Editing a nanobody against a Knr4/Smi1-like protein

The starting design is a nanobody (VHH) of 123 residues with no reliably predicted position on its target, a Knr4/Smi1-like domain-containing protein from Bacillales. Nothing here is measured: all structures and outcomes are computed predictions.

Target sequence: MAEIFGSHKNLSLEQIEKFEIEYNVKLTKLYKIFLLKWNGGKVAPNLFTISGEQGRSVLNVFYGIGDMYDNLADFIDIMDERLPAGFIPIGDDPAGNAICLGTKEPYYEKIYFWDHEQEPENSDDMSNMYFLANNIEEFLNSLYGEDEQNNS

Starting binder sequence: QVQLQESGGGLVQAGGSLRLSCAASGQTRYITEMGWFRQAPGKEREFVALILKVRGKTYYADSVQGRFTISRDNAETTVYLQMNSLKPEDTAVYYCAANTGAASLENSEDLYWGQGTQVTVSS

Co-folded model of the target and the binder:
Amino acid sequence: MAEIFGSHKNLSLEQIEKFEIEYNVKLTKLYKIFLLKWNGGKVAPNLFTISGEQGRSVLNVFYGIGDMYDNLADFIDIMDERLPAGFIPIGDDPAGNAICLGTKEPYYEKIYFWDHEQEPENSDDMSNMYFLANNIEEFLNSLYGEDEQNNS
Amino acid sequence: QVQLQESGGGLVQAGGSLRLSCAASGQTRYITEMGWFRQAPGKEREFVALILKVRGKTYYADSVQGRFTISRDNAETTVYLQMNSLKPEDTAVYYCAANTGAASLENSEDLYWGQGTQVTVSS
């Protein structure tokens, strides 16, 4: 079972809703429930599989709401016009790739991997987007460790 | 591809000031943030400061907060590190870094790096 640590100050639903208004974003139901429990943070274990061909990566951090360095507002702004419409970044890996949340149909609640190395000219091109999970809790539950099989 | 060139290092007395520069060239429009790291002999490289392209937001390591200031030129291709109230503990090679990906500059392993400039603070 993955554990989140280094979370920031707990949020109220009112604070999350104020954030949505302020930044003109509509966060998804299950992701808001996740944020109410953990306002950003690091995760252990933190490995995830992208696909048989793409391999696996390491979740570095989930972004939070507030003035912390790894904050959701800054990364939404940074990645604006680089992600397909209807996606926001919610975390990353050390290689500069993003963990993204779909905020609109047909990707509502879904978690995708955005591959920085394959970034297309048209940001709405999904060719560098890889499905990870149906929602944030499924993604968290899919994380695994490397202590028995991986020596890097 | 992005190339980074640092300048401005040198020897300075404790309590003194020094200003570092880092000029970016190449495909600079893809840069999302630039910053400074440092590495003292026998120690791991550590984060010093960064500036985001978006709105020029700045972040600092606790050890330099209040003493160092990062800024950039109007073209946003050169960043500066103004180092005031220098201490012998600030002695290190200072590296400029640039990020074009999603990960924060402090946590990314896929950065563009300069060659480094030596800063030596004598007591």

Residues are numbered sequentially along each chain, with no antibody scheme. Each design is made from, and compared with, the best one so far, called the parent sequence.

As far as binding the target goes, K57N+T100S+N107S is predicted to be detrimental. The edits remove a positive charge from CDR2 and shorten two polar side chains in CDR3. Neither version settles into a dependable pose, so contacts cannot explain the difference. The starting design remains the parent sequence.

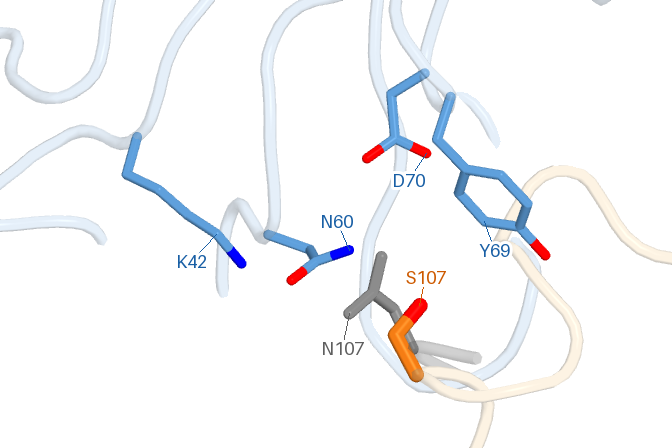
The binder's N107S edit, with the old side chain in gray, the new one in orange and target residues Lys42, Asn60, Tyr69 and Asp70 in blue. Throughout, dashed lines are the polar contacts of just the one model drawn; some don't hold up in repeat predictions, and the text doesn't count them.

D110N has improved predicted affinity over the parent sequence. With an amide replacing a carboxylate in CDR3, the binder now takes a defined position. Its Asn110 rests against target Ala95 and hydrogen bonds to that residue's backbone and to target Glu117. A likely reason is that asparagine can donate hydrogen bonds where aspartate cannot, and is not repelled by the glutamate. The edit is carried forward.

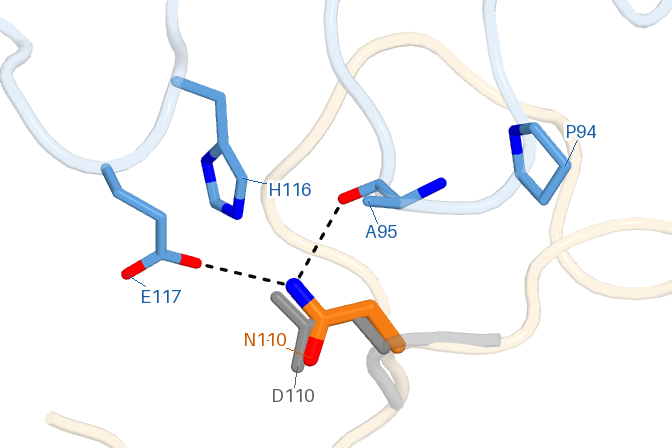
The D110N edit with target residues Pro94, Ala95, His116 and Glu117.

According to the prediction, the T100D variant binds the target about as well as the parent sequence. This CDR3 position hydrogen bonds to target Arg82 through its backbone with either side chain. The aspartate adds a bond to target His116, whose value may be offset by the cost of drawing a charged group out of water. The edit is not kept.

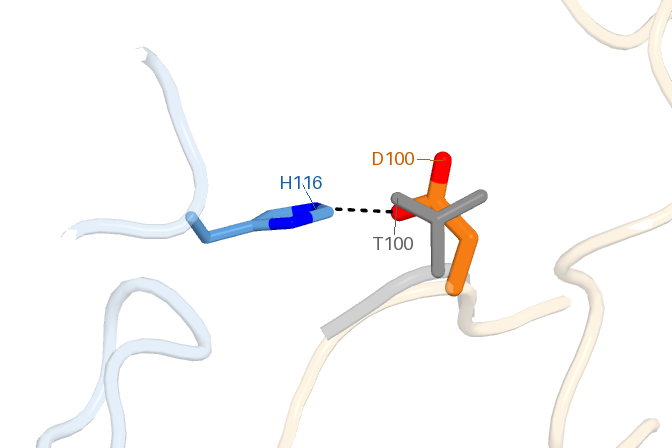
The T100D edit with target residue His116.

Y30R seems to leave modelled affinity intact. In CDR1, both tyrosine and arginine lie against target Arg82 and bond to it through their backbone. The arginine also reaches target Glu119 to form a salt bridge, but brings its positive charge close to that of Arg82, so attraction and repulsion may roughly cancel. The parent sequence is unchanged.

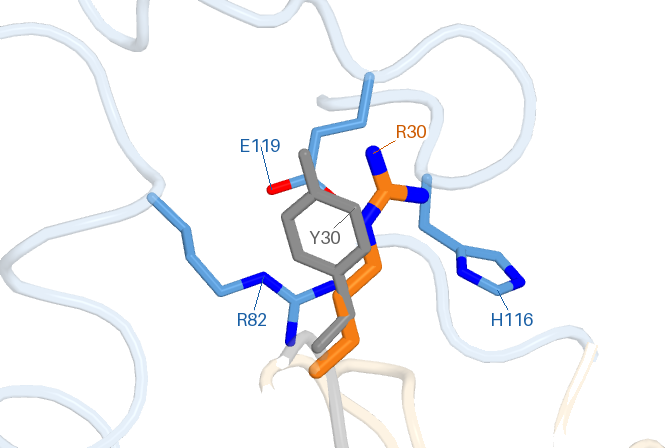
The Y30R edit with target residues Arg82, His116 and Glu119.

For binding the target, Y30R+T100D+E109T is predicted to be beneficial. Binder Arg30 again pairs with target Glu119 and now also bonds to the backbone of target Pro120, while binder Asp100 bonds to and leans on target His116. In CDR3, Thr109 keeps the main-chain hydrogen bond that Glu109 makes with target Pro94, and trades packing on the proline for a side-chain bond to its backbone. Binder Glu33 loses its bond to target Tyr69. Y30R and T100D are each neutral alone, but the gain could come from either E109T or the combination. All three are carried forward.

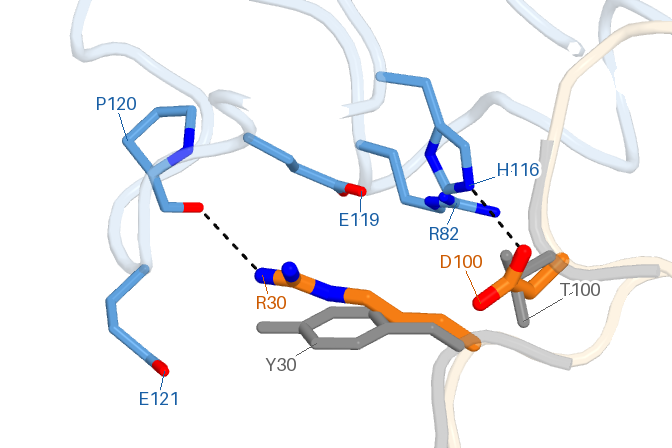
The Y30R and T100D edits with target residues Arg82, His116, Glu119, Pro120 and Glu121.

With T32F+L105F+T109N, predicted affinity is diminished versus the parent sequence. Phe32 in CDR1 touches target Ile78 just as threonine does, and Phe105 in CDR3 makes a backbone bond to target Tyr69, which leucine only grazes. Binder Asn109 retains the main-chain bond to target Pro94 but lacks threonine's side-chain bond. Elsewhere, binder Asn107 meets target Asn60, and binder Arg30 loses its hydrogen bonds to target Arg82 and Pro120. The lost bonds may outweigh the new contacts, though no single edit can be blamed. None is kept.

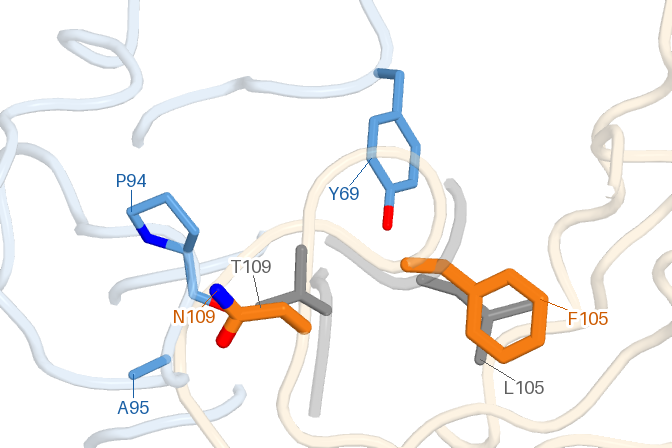
The T109N and L105F edits with target residues Tyr69, Pro94 and Ala95.

The prediction has the E106K variant binding the target better than the parent sequence. At this CDR3 position, glutamate and lysine both sit against target Tyr69 and bond to it through their backbone. The only new contact is between binder Ser104 and target Phe75. A small shift of the loop may be responsible, but the edited residue's own contacts do not explain the gain. E106K joins the parent sequence.

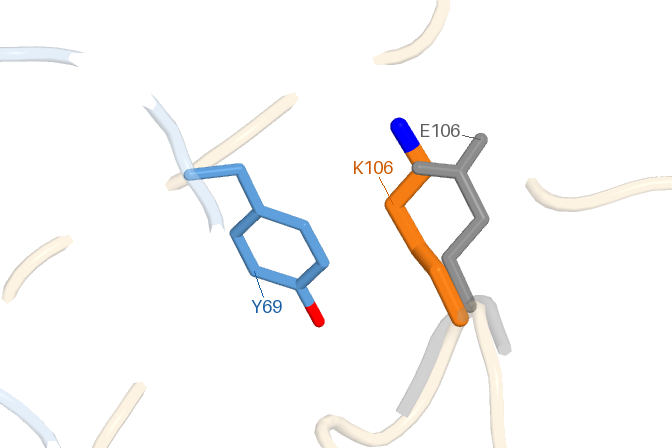
The E106K edit with target residue Tyr69.

R30W+S108F seems to diminish computed affinity. Binder Trp30 lies against target Glu81 and Arg82, giving up the arginine's salt bridge to Glu119 and its bond to Pro120. In CDR3, Phe108 covers target Pro94, Ala95 and Gly96 but has no hydroxyl to replace serine's bond to the Pro94 backbone. Binder Ala103 also parts from target Asp92, and binder Ser104 from target Asp70 and Phe75. Aromatic bulk appears to be a poor exchange for these contacts, and both edits are dropped.

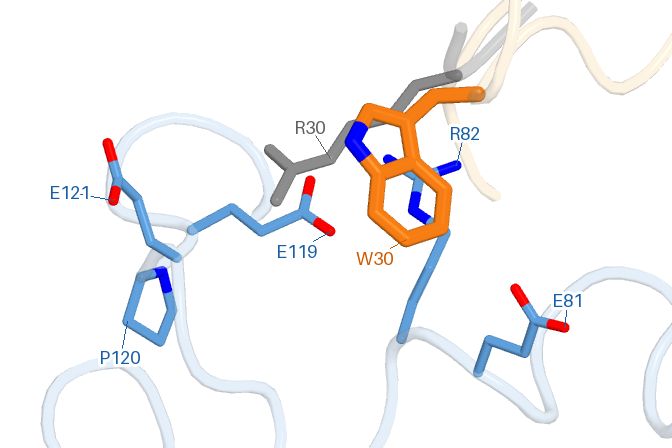
The R30W edit with target residues Glu81, Arg82, Glu119, Pro120 and Glu121.

As far as predicted binding goes, R55K is neutral. Arg55 in CDR2 forms a salt bridge with target Asp77, whereas the lysine only just reaches that residue. This suggests that the exact pairing matters little, perhaps because a positive charge remains near the acid. The parent sequence keeps its arginine.

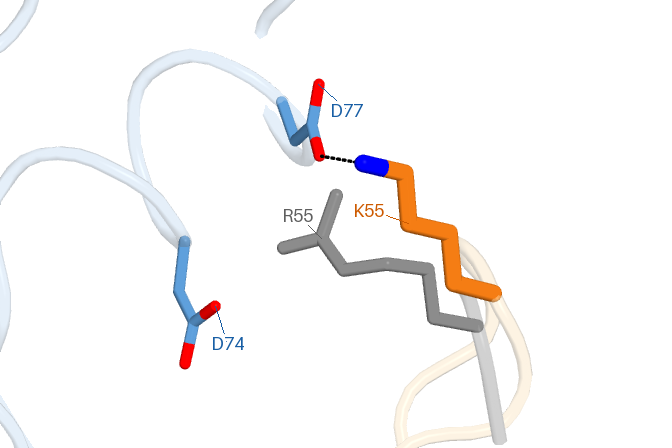
The R55K edit with target residues Asp74 and Asp77.

For N99H+S104R, modelled affinity is improved over the parent sequence. Both edits are in CDR3, where Ser104 touches target Tyr69 and Phe75 and bonds to target Asp70. Arg104 keeps both aromatic contacts and replaces that bond with one to the Tyr69 backbone and a salt bridge to target Asp74. Its long chain and charged tip seem well suited to a patch of rings and acids. Binder His99 merely brushes target Gly96, where asparagine has no lasting contact. Binder Ala103 gains a backbone bond to target Asp92, while binder Ala102 leaves target Met79 and binder Leu105 and Lys106 lose their backbone bonds to Tyr69. The contacts point toward S104R, but the edits are not separated, and both are carried forward.

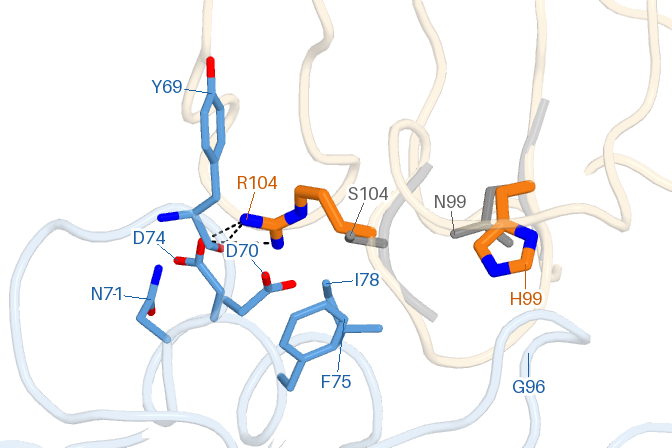
The S104R and N99H edits with target residues including Tyr69, Asp70, Asp74, Phe75 and Gly96.

According to the prediction, the R104D variant binds the target worse than the parent sequence. Binder Asp104 still touches target Tyr69, but loses the bond to its backbone, the contact with target Phe75 and the salt bridge to target Asp74. It also puts a negative charge beside target Asp70. Binder Tyr59 and Ala103 lose hydrogen bonds, and new contacts from binder Glu33, Arg55 and Ala102 evidently do not compensate. This single edit supports the view that the site prefers a long cation to a short acid. Arg104 stays.

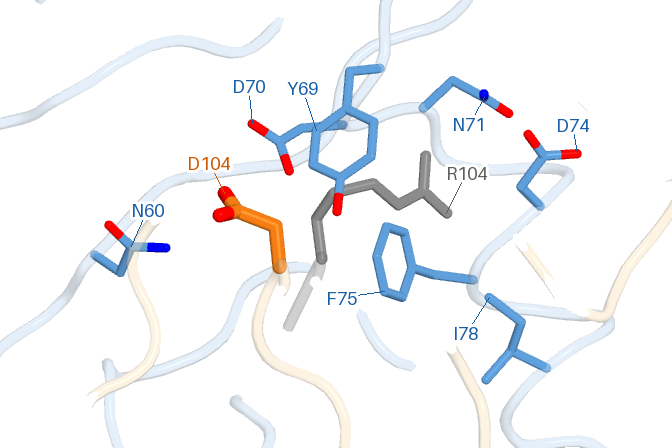
The R104D edit with target residues including Tyr69, Asp70, Asn71, Asp74 and Phe75.

R55K+K106D seems to enhance predicted affinity. Here binder Lys55 preserves arginine's packing and salt bridge with target Asp77. Binder Asp106 rests on target Tyr69 and hydrogen bonds to it, where the lysine now makes only glancing contact. Next to it, Asn107 exchanges a bond to target Asp70 for a backbone bond to target Asn60. R55K is neutral in an earlier parent sequence, which hints at a role for K106D without proving it. Since lysine also improves on glutamate at 106, local fit probably matters more there than charge. Both edits are kept.

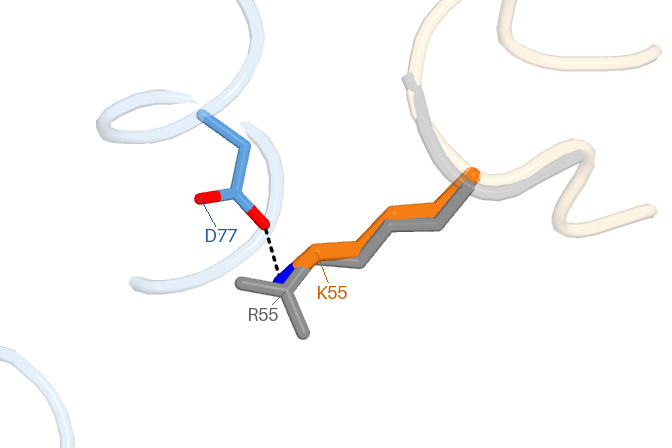
The R55K edit with target residue Asp77.

Where binding is concerned, L52E+Y59F+N110Y is predicted to be strongly detrimental. In CDR2, Leu52 lies on the target helix at Asp74 and Ile78, whereas Glu52 contacts target Tyr69 instead. Binder Phe59 stays against Tyr69 but lacks the hydroxyl that bonds to target Asn71 and Asp74. Binder Tyr110 finds no stable partner, giving up target Ala95 and Glu117. Binder Glu33, Leu50 and Val54 lose packing too. Damage to separate parts of the interface probably accounts for the size of the drop, though each edit's share is unknown. The edits are discarded.

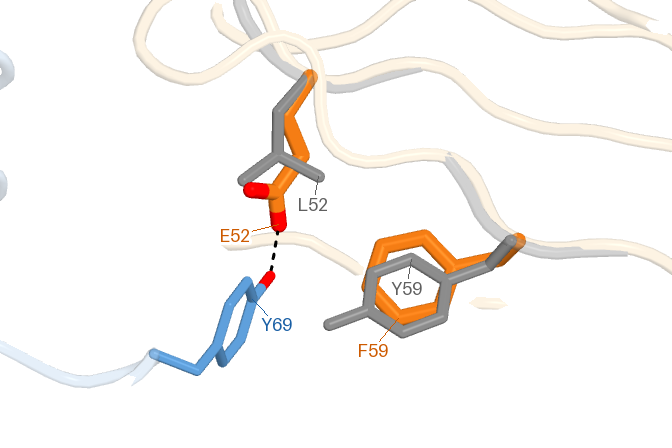
The Y59F and L52E edits with target residue Tyr69, the old binder laid onto the new pose.

R30L+Y59R has greatly diminished predicted affinity versus the parent sequence. Binder Leu30 still touches target Arg82, but without the backbone bond or the salt bridge to target Glu119. Binder Arg59 remains against target Tyr69 yet makes none of tyrosine's bonds to target Asn71 and Asp74, so a positive charge is apparently no substitute for a well-placed hydroxyl. Binder Glu33, Val54 and Lys55 also lose packing on the target helix. Neither edit is kept.

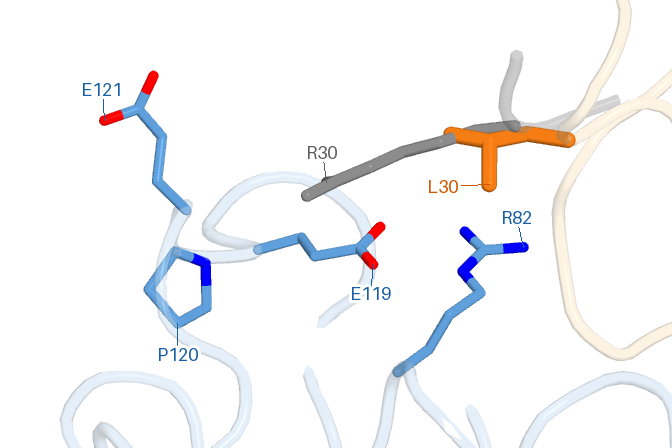
The R30L edit with target residues Arg82, Glu119, Pro120 and Glu121.

In the prediction, the R30K+E33F+A103Y variant binds the target far worse than the parent sequence. Before the edits, binder Arg30 pairs with target Glu119, Glu33 in CDR1 rests on target Ile78, and Ala103 in CDR3 fits against target Asp92. Afterward the binder cannot be placed with confidence. The new rings may crowd the interface, but there are no reliable contacts to confirm this. The parent sequence stands.

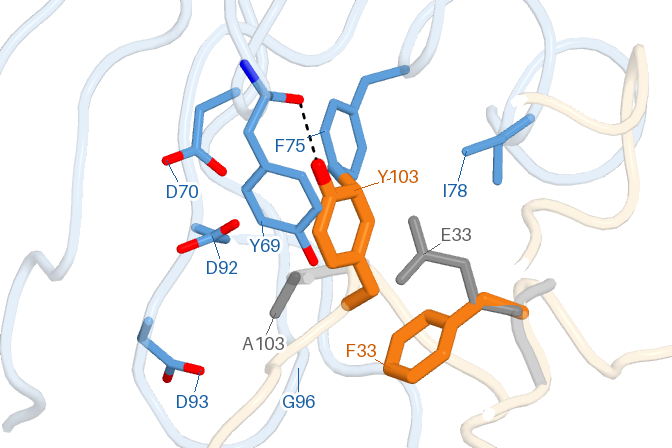
The A103Y and E33F edits with target residues including Tyr69, Phe75, Ile78 and Asp92.

The best design overall is the one produced by R55K+K106D. Relative to the start it carries Y30R+R55K+N99H+T100D+S104R+E106D+E109T+D110N, has a confidently modelled interface and is predicted to bind far better.

Final binder sequence: QVQLQESGGGLVQAGGSLRLSCAASGQTRRITEMGWFRQAPGKEREFVALILKVKGKTYYADSVQGRFTISRDNAETTVYLQMNSLKPEDTAVYYCAAHDGAARLDNSTNLYWGQGTQVTVSS

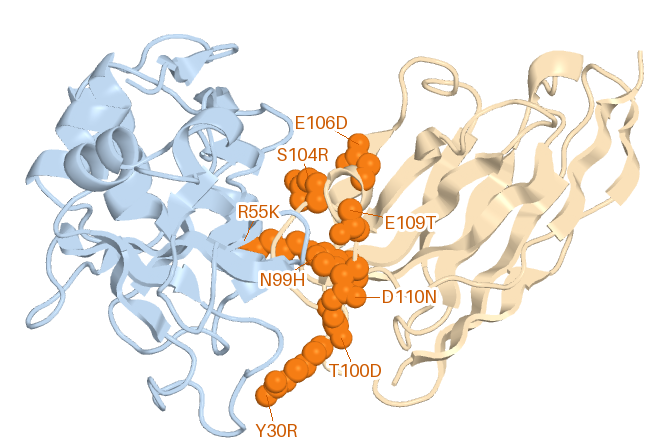
The final complex, with the target in pale blue, the binder in pale orange and side chains that differ from the start as orange spheres.

The predictions favor a binder that meets this largely acidic site with hydrogen bond donors and well-placed positive charges. Single edits give the clearest support to asparagine at binder position 110, facing target Ala95 and Glu117, and arginine at 104, lying across target Tyr69 and Phe75 to reach Asp74. Evidence from combined edits favors short polar side chains elsewhere in CDR3: Asp100 at target His116, Asp106 at target Tyr69, and Ser108 and Thr109 along the backbone of target Pro94. It also favors keeping binder Arg30 beside target Glu119, hydrophobic Leu52 on the target helix, and the hydroxyl of Tyr59 at target Asn71 and Asp74. Binder position 55 accepts lysine or arginine. The predictions argue against aspartate at binder positions 104 and 110 and, less certainly because the edits come in groups, against an acid at 52, replacing Tyr59, or adding aromatic bulk at 30, 33, 103, 108 or 110.